User: Which surface of the PepSY domain-containing protein from Gammaproteobacteria does this nanobody cover?

Target: MIKQSLLVLLTALASTQALASAKCEEHPEAERLHPLEMQKKIVNEYGFAIKKFQNSGNCYEIYGWGLNDDKSKYVQIEVYFDTKTGAIVKKEIED

Starting binder: QVQLVESGGGLVQPGRSLRLSCAASGYTISKYMMAWYRQAPGKQRELVASIDVDGRTNYADSVKGRFTISRDNGKNTVYLQMNSLKPEDTAVYYCNVYLNDYWGQGTQVTVSS

Co-folded model of the target and the binder:
């Protein structure tokens, strides 16, 4: 009885793969882009306006604004970046 | 339910090509850095290729120049074009959100004479 219940719980967890929140690779502080350099990259390379810049777990995170997919207007966004490369790990439109 | 389903694997001879597909349902892949991983028997799963939200790619040294990751956000699908396949590419291939902890079944690729 107990073994069957435990097995069912394990299979239920395996069958409901929820997409995890943004995860970034952990980098030693010396390897990370300095926050100034990251913010320059965000504005200059990605074209995002920054409302708030912060650490979030192993990521750099912004709340701000960027162009929508058809470039017709600016929308609120939340974006997570790798702290070493500045690559976009997750980008979300806020309502 | 959020799912990633890999397909396109098979048995092929060395030097041939395969194209793997990863179809997502229950979520929108355009929001995430996506990656292909592989695991050969008795070995640790390794990152093969990644593609970020802005479309920038990165590859393991062992596959550079032979494999190409791409995404079609309109089809909610990620691809891995594998050219010039070698026996050492034999593995189960998995698609996932970069660094995600949960894994699907994968698709078997076997490269053998």

Expert: It covers the target's loop from L19 to E25, the stretch from A87 to E92 that runs into a strand, and helix residue Y46. The structures and all binding effects described here come from computational prediction, not from experiments. Numbering is sequential along each chain, without an antibody scheme. Each round is compared with the template, the best design so far.

User: The binder's CDR3 residue L99 rests against target K23, C24 and E25, while its Y102 grazes target Q17. Does binding get better or worse with L99D+Y102H?

Expert: Much worse, most likely. No reliable pose emerges. Aspartate may be repelled by target E25, but the two mutations cannot be judged separately.

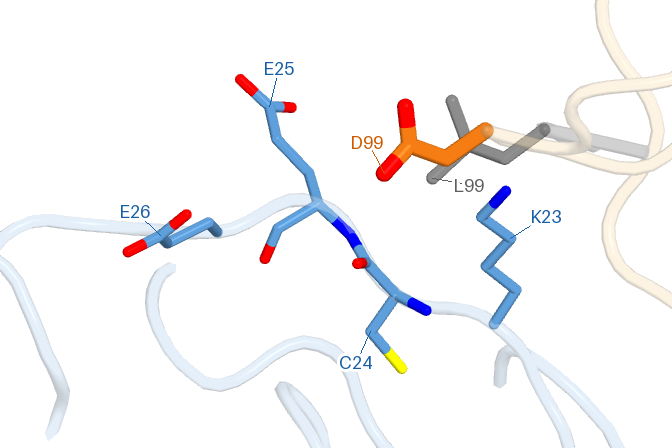
L99D, with the old side chain gray, the new one orange, and target K23, C24, E25 and E26 blue. Each close-up shows one of several predicted models, with close polar atoms joined by dashes; the text follows the consensus of the predictions, so the two can differ.

User: In CDR1, Y32 lies against target L19 and K90. What does Y32H do to affinity?

Expert: It lowers predicted affinity sharply, leaving no dependable placement. The smaller, more polar ring may bridge the target's loop and strand poorly.

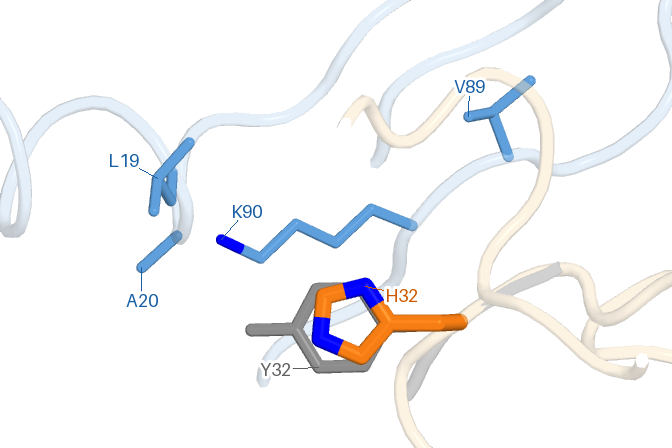
Y32H with target L19, A20, V89 and K90.

User: Y27, also in CDR1, contacts target L19. Does Y27E make the binder stickier?

Expert: No, it is predicted to be about equally sticky, so the template stays. Glutamate finds no steady partner, suggesting that the tyrosine's contact is dispensable.

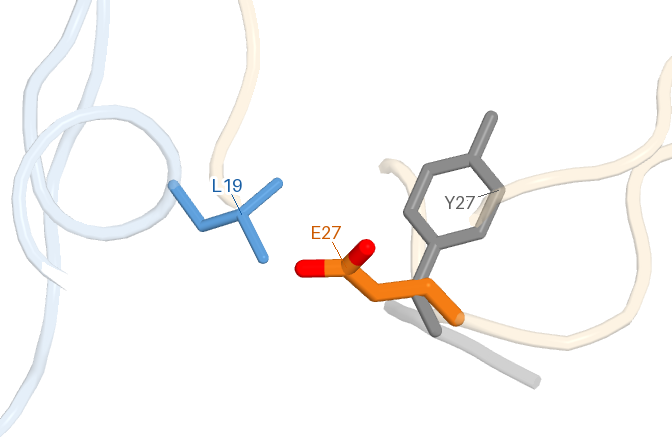
Y27E with target L19.

User: Binder Y32 touches target L19 and K90. R56 in CDR2 forms a salt bridge with target E45, hydrogen-bonds to Y46 and sits near the like-charged K41. Is Y32W+R56W worth synthesizing for tighter binding?

Expert: Yes, it is predicted to bind better and becomes the template. W32 meets target S21, A22 and K90, W56 makes no lasting contact, and binder D52 gains a hydrogen bond to the target's I88 backbone. A broader ring may fit better between loop and strand, and removing arginine may ease repulsion, but neither mutation can be credited alone.

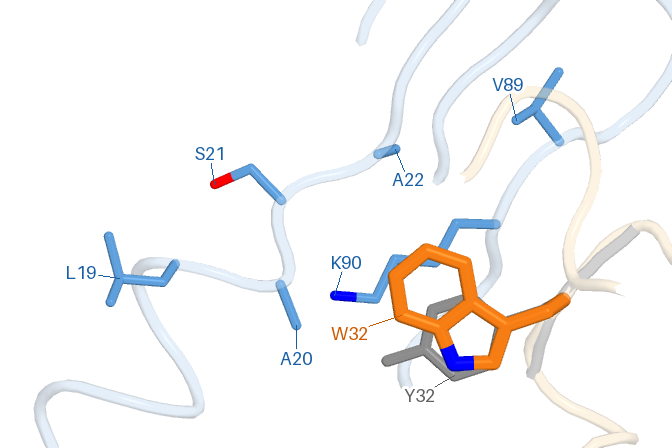
Y32W with target L19 to A22, V89 and K90.

User: D54 in CDR2 leans on target Y46. Should D54A count as a gain-of-binding variant?

Expert: Yes, it gains predicted binding and is carried forward. Alanine keeps that contact, while binder Y27, W32 and V97 regain target L19. Perhaps a small nonpolar group avoids the cost of partly burying a charge.

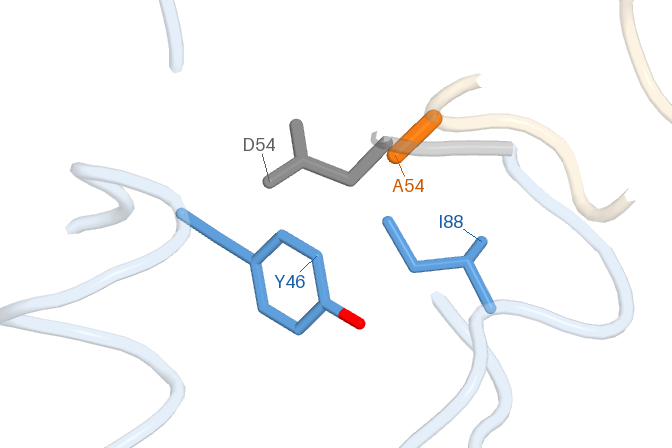
D54A with target Y46 and I88.

User: M33 in CDR1 touches target V89 and shares a backbone hydrogen bond with it. D101 in CDR3 forms a salt bridge with target K23. Is binding better or worse with M33I+D101H?

Expert: Far worse in the prediction, with no trustworthy pose. A branched side chain could disturb the backbone pairing, or losing the charge could matter; their shares are unknown.

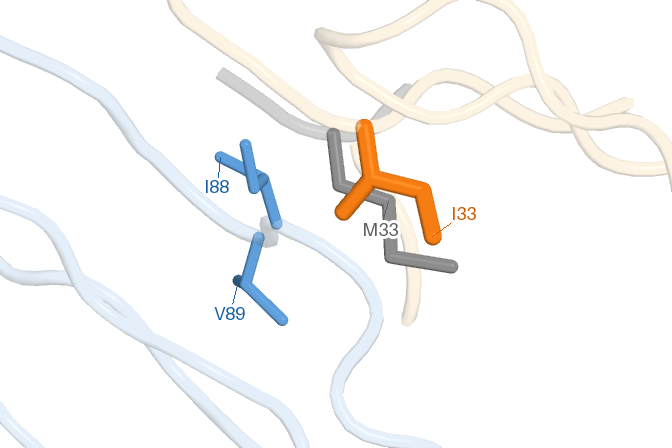
M33I with target I88 and V89.

User: K31 in CDR1 bonds backbone to backbone with target K91, and binder W56 brushes target Y46. How does K31M+W56N affect affinity?

Expert: Computed affinity holds steady, and the template is unchanged. M31 keeps the bond and touches target E92, while N56 still only brushes Y46. Backbone pairing may matter more than charge at position 31.

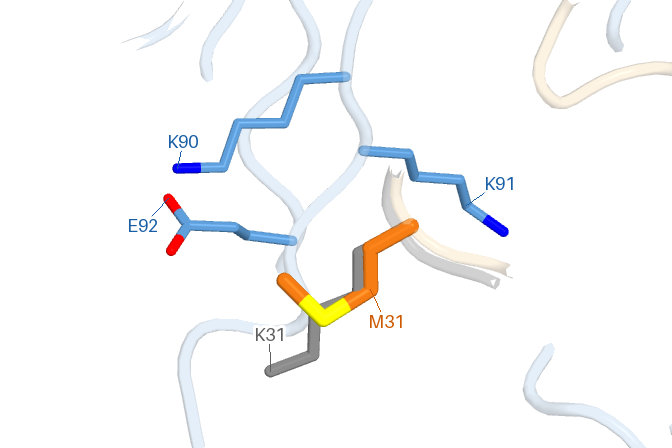
K31M with target K90, K91 and E92.

User: Binder Y27 currently rests on target L19. Does Y27V make the binder stickier?

Expert: Yes, it is modelled as stickier and becomes the template. Valine only skims target A20, but binder W32 and V97 move their contacts from L19 to A20. Binder N100 gains a hydrogen bond to the target's S21 backbone, while binder D101 loses its salt bridge. The benefit seems indirect: a compact nonpolar residue may let the target loop settle in a way that tyrosine and glutamate do not.

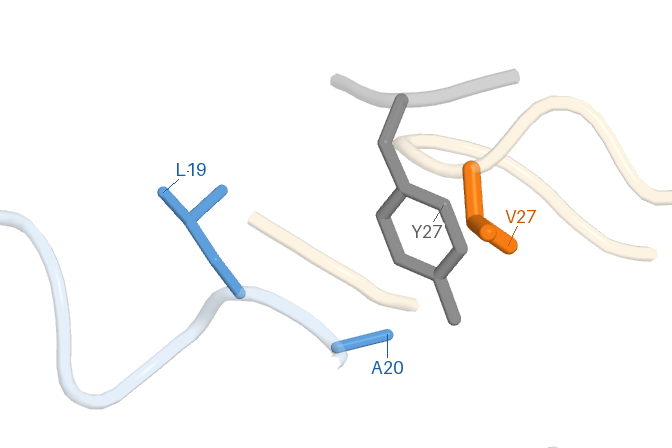
Y27V with target L19 and A20.

User: Y98 in CDR3 has only slight contact with target K23 and E25. Is Y98F worth making?

Expert: No, it is expected to bind far worse and has no convincing pose. The deleted hydroxyl may matter, since Y98 hydrogen-bonds to target E25 in the starting design, but the template's light contacts do not explain so large a loss.

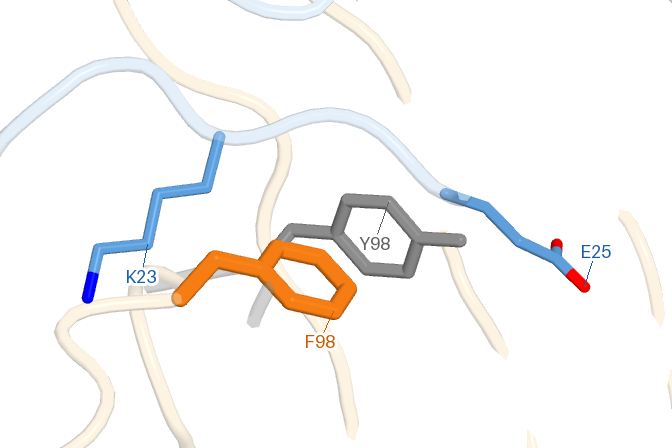
Y98F laid onto the template's pose, with target K23 and E25.

User: Binder L99 still lies along target K23, C24 and E25. Is L99E a gain-of-binding variant?

Expert: No, it loses predicted binding. Glutamate keeps those contacts but brings its charge close to target E25, probably causing repulsion. Binder Y98 gains a hydrogen bond to E25, yet W32 and V97 lose target A20, and N100 loses its bond to target S21.

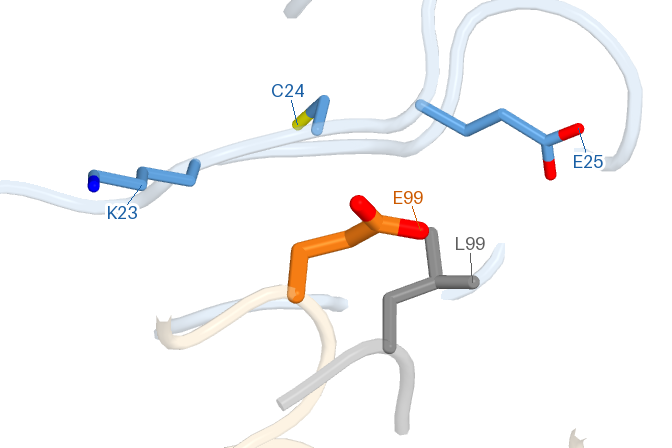
L99E with target K23, C24 and E25.

User: D52 in CDR2 touches target A87 and bonds to the I88 backbone, while binder L99 covers target K23 to E25. Does D52Y+L99V bind better or worse?

Expert: Much worse, by prediction, and no credible complex emerges. Tyrosine may crowd its site and valine may reach too short, though either could dominate.

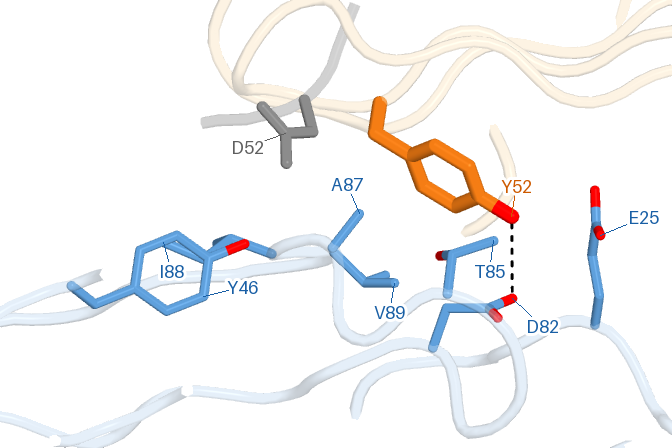
D52Y with nearby target residues, including Y46, A87, I88 and V89.

User: Binder Y98 grazes target K23 and E25. Its CDR3 neighbor N100 touches target A20 and bonds to the S21 backbone. What does Y98Q+N100R do to affinity?

Expert: Modelled affinity falls steeply, and the pose is uncertain. Losing tyrosine could be enough, given Y98F, so arginine's effect remains unknown.

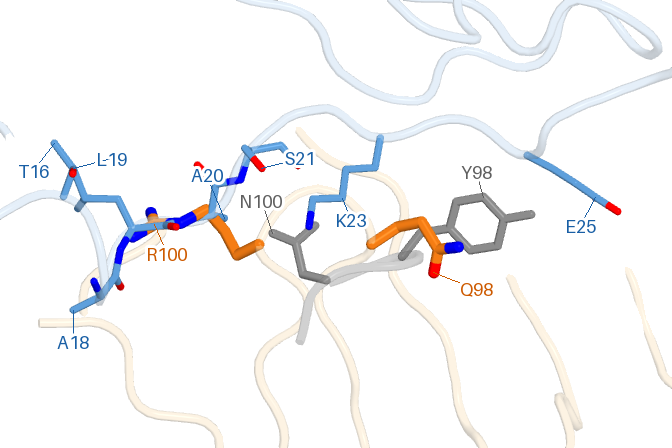
Y98Q+N100R laid onto the template's pose, with target residues including A20, S21, K23 and E25.

User: Binder K31 pairs with the target's K91 backbone and now forms a salt bridge with E92. V53 in CDR2 pairs with the target's I88 backbone and nestles against I88, K90 and K91. Is K31Y+V53F stickier?

Expert: No, it is predicted to be far less sticky, without a reliable placement. Phenylalanine may overfill the valine's space, although the tyrosine could also contribute.

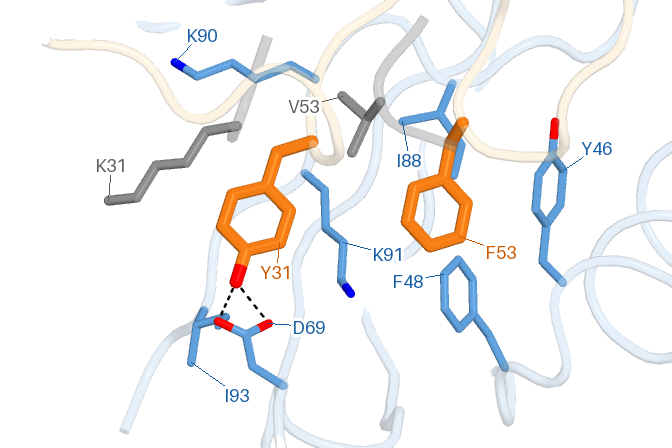
K31Y+V53F with target residues including Y46, I88, K90 and K91.

User: L99A shortens the binder side chain lying along target K23, C24 and E25. Is it worth synthesizing?

Expert: No, expect weaker binding. Alanine retains target K23 and C24 but misses E25, and binder V97 and N100 lose their A20 contact and S21 bond, respectively. Leucine's nonpolar reach appears useful.

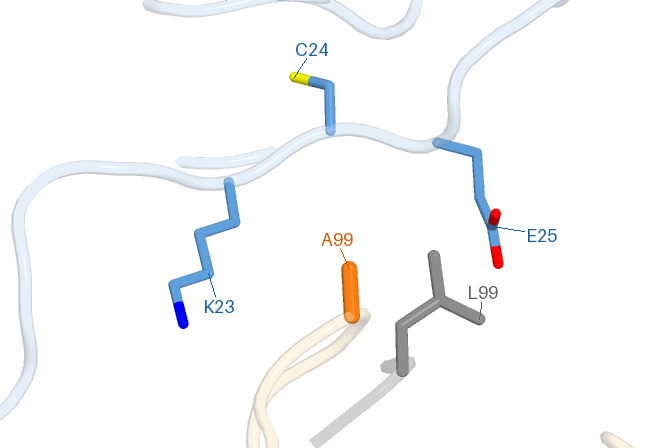
L99A with target K23, C24 and E25.

User: D52V replaces the binder aspartate that touches target A87 and bonds to the I88 backbone. Does it count as a gain?

Expert: No, it loses heavily in computed binding and cannot be placed with confidence. Valine's side chain cannot hydrogen-bond, and its branching may fit poorly here.

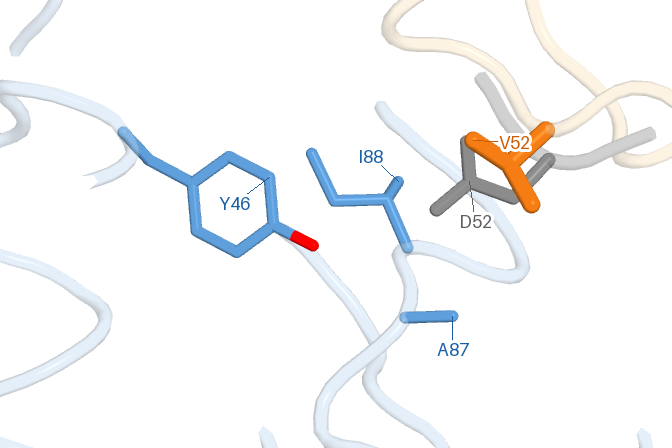
D52V with target Y46, A87 and I88.

User: At that same position beside target A87 and I88, is binding better or worse with D52S?

Expert: Worse, the prediction says. Serine hardly reaches either residue, although binder W56 picks up target Y46 and A87. Being small and polar may make serine less disruptive than valine, without replacing aspartate's hydrogen bond.

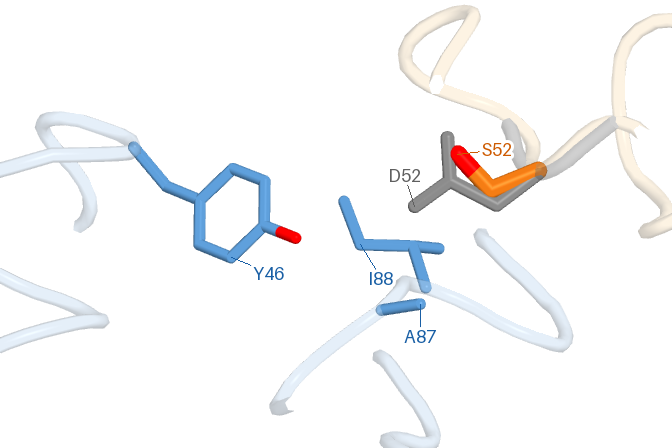
D52S with target Y46, A87 and I88.

User: Binder V53 sits against target I88, K90 and K91, with a backbone bond to I88. What does V53A do to affinity?

Expert: It greatly lowers predicted affinity. Alanine keeps the I88 bond and contact but loses target K90 and K91. The pose shifts, and contacts with target A20 and S21 drop away. Valine's bulk probably helps position the whole binder.

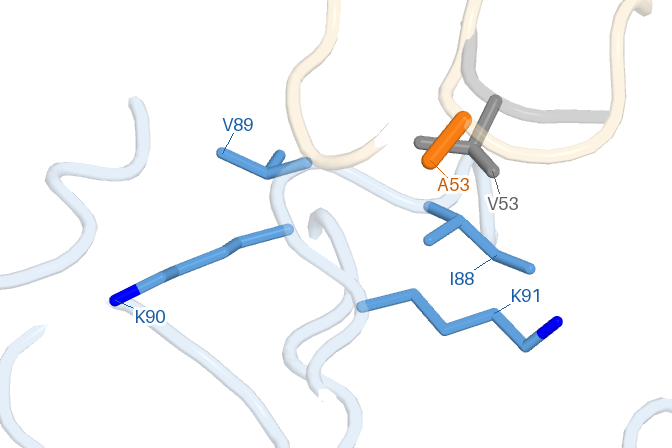
V53A with target I88, V89, K90 and K91.

User: Which design is best overall?

Expert: Y27V+Y32W+D54A+R56W is predicted to bind far better than the starting binder, with a confidently modelled interface.

Its sequence is: QVQLVESGGGLVQPGRSLRLSCAASGVTISKWMMAWYRQAPGKQRELVASIDVAGWTNYADSVKGRFTISRDNGKNTVYLQMNSLKPEDTAVYYCNVYLNDYWGQGTQVTVSS

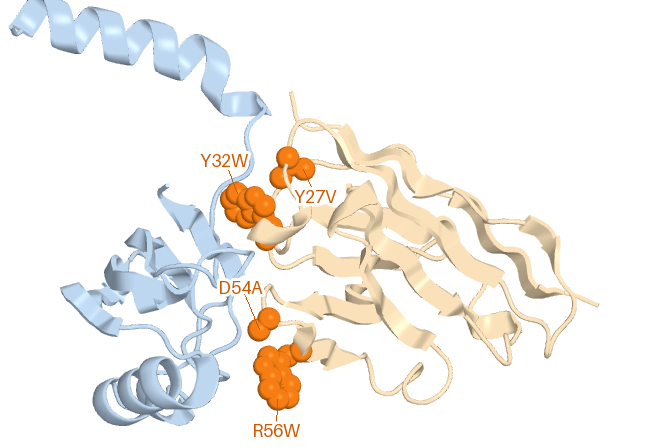
The whole final complex, with the target pale blue, the binder pale orange and the mutated side chains as orange spheres.

User: What does this target want from a binder?

Expert: The predictions favor backbone pairing from binder K31, M33 and V53 to target K91, V89 and I88, respectively. Around that pairing, they favor aspartate at binder position 52, a medium nonpolar side chain at 53 and alanine over aspartate at 54.

They also favor a hold on the target's loop: a large aromatic at binder position 32 spanning loop and strand, leucine at 99 along target K23 to E25, tyrosine at 98 and compact valine at 27. In the best design, binder V97 and N100 meet target A20, N100 bonds to target S21, and framework V2 meets target A18 and L19.

They argue against histidine at binder position 32, valine or serine at 52, shrinking V53, removing the Y98 hydroxyl, and an acidic or very short side chain at 99.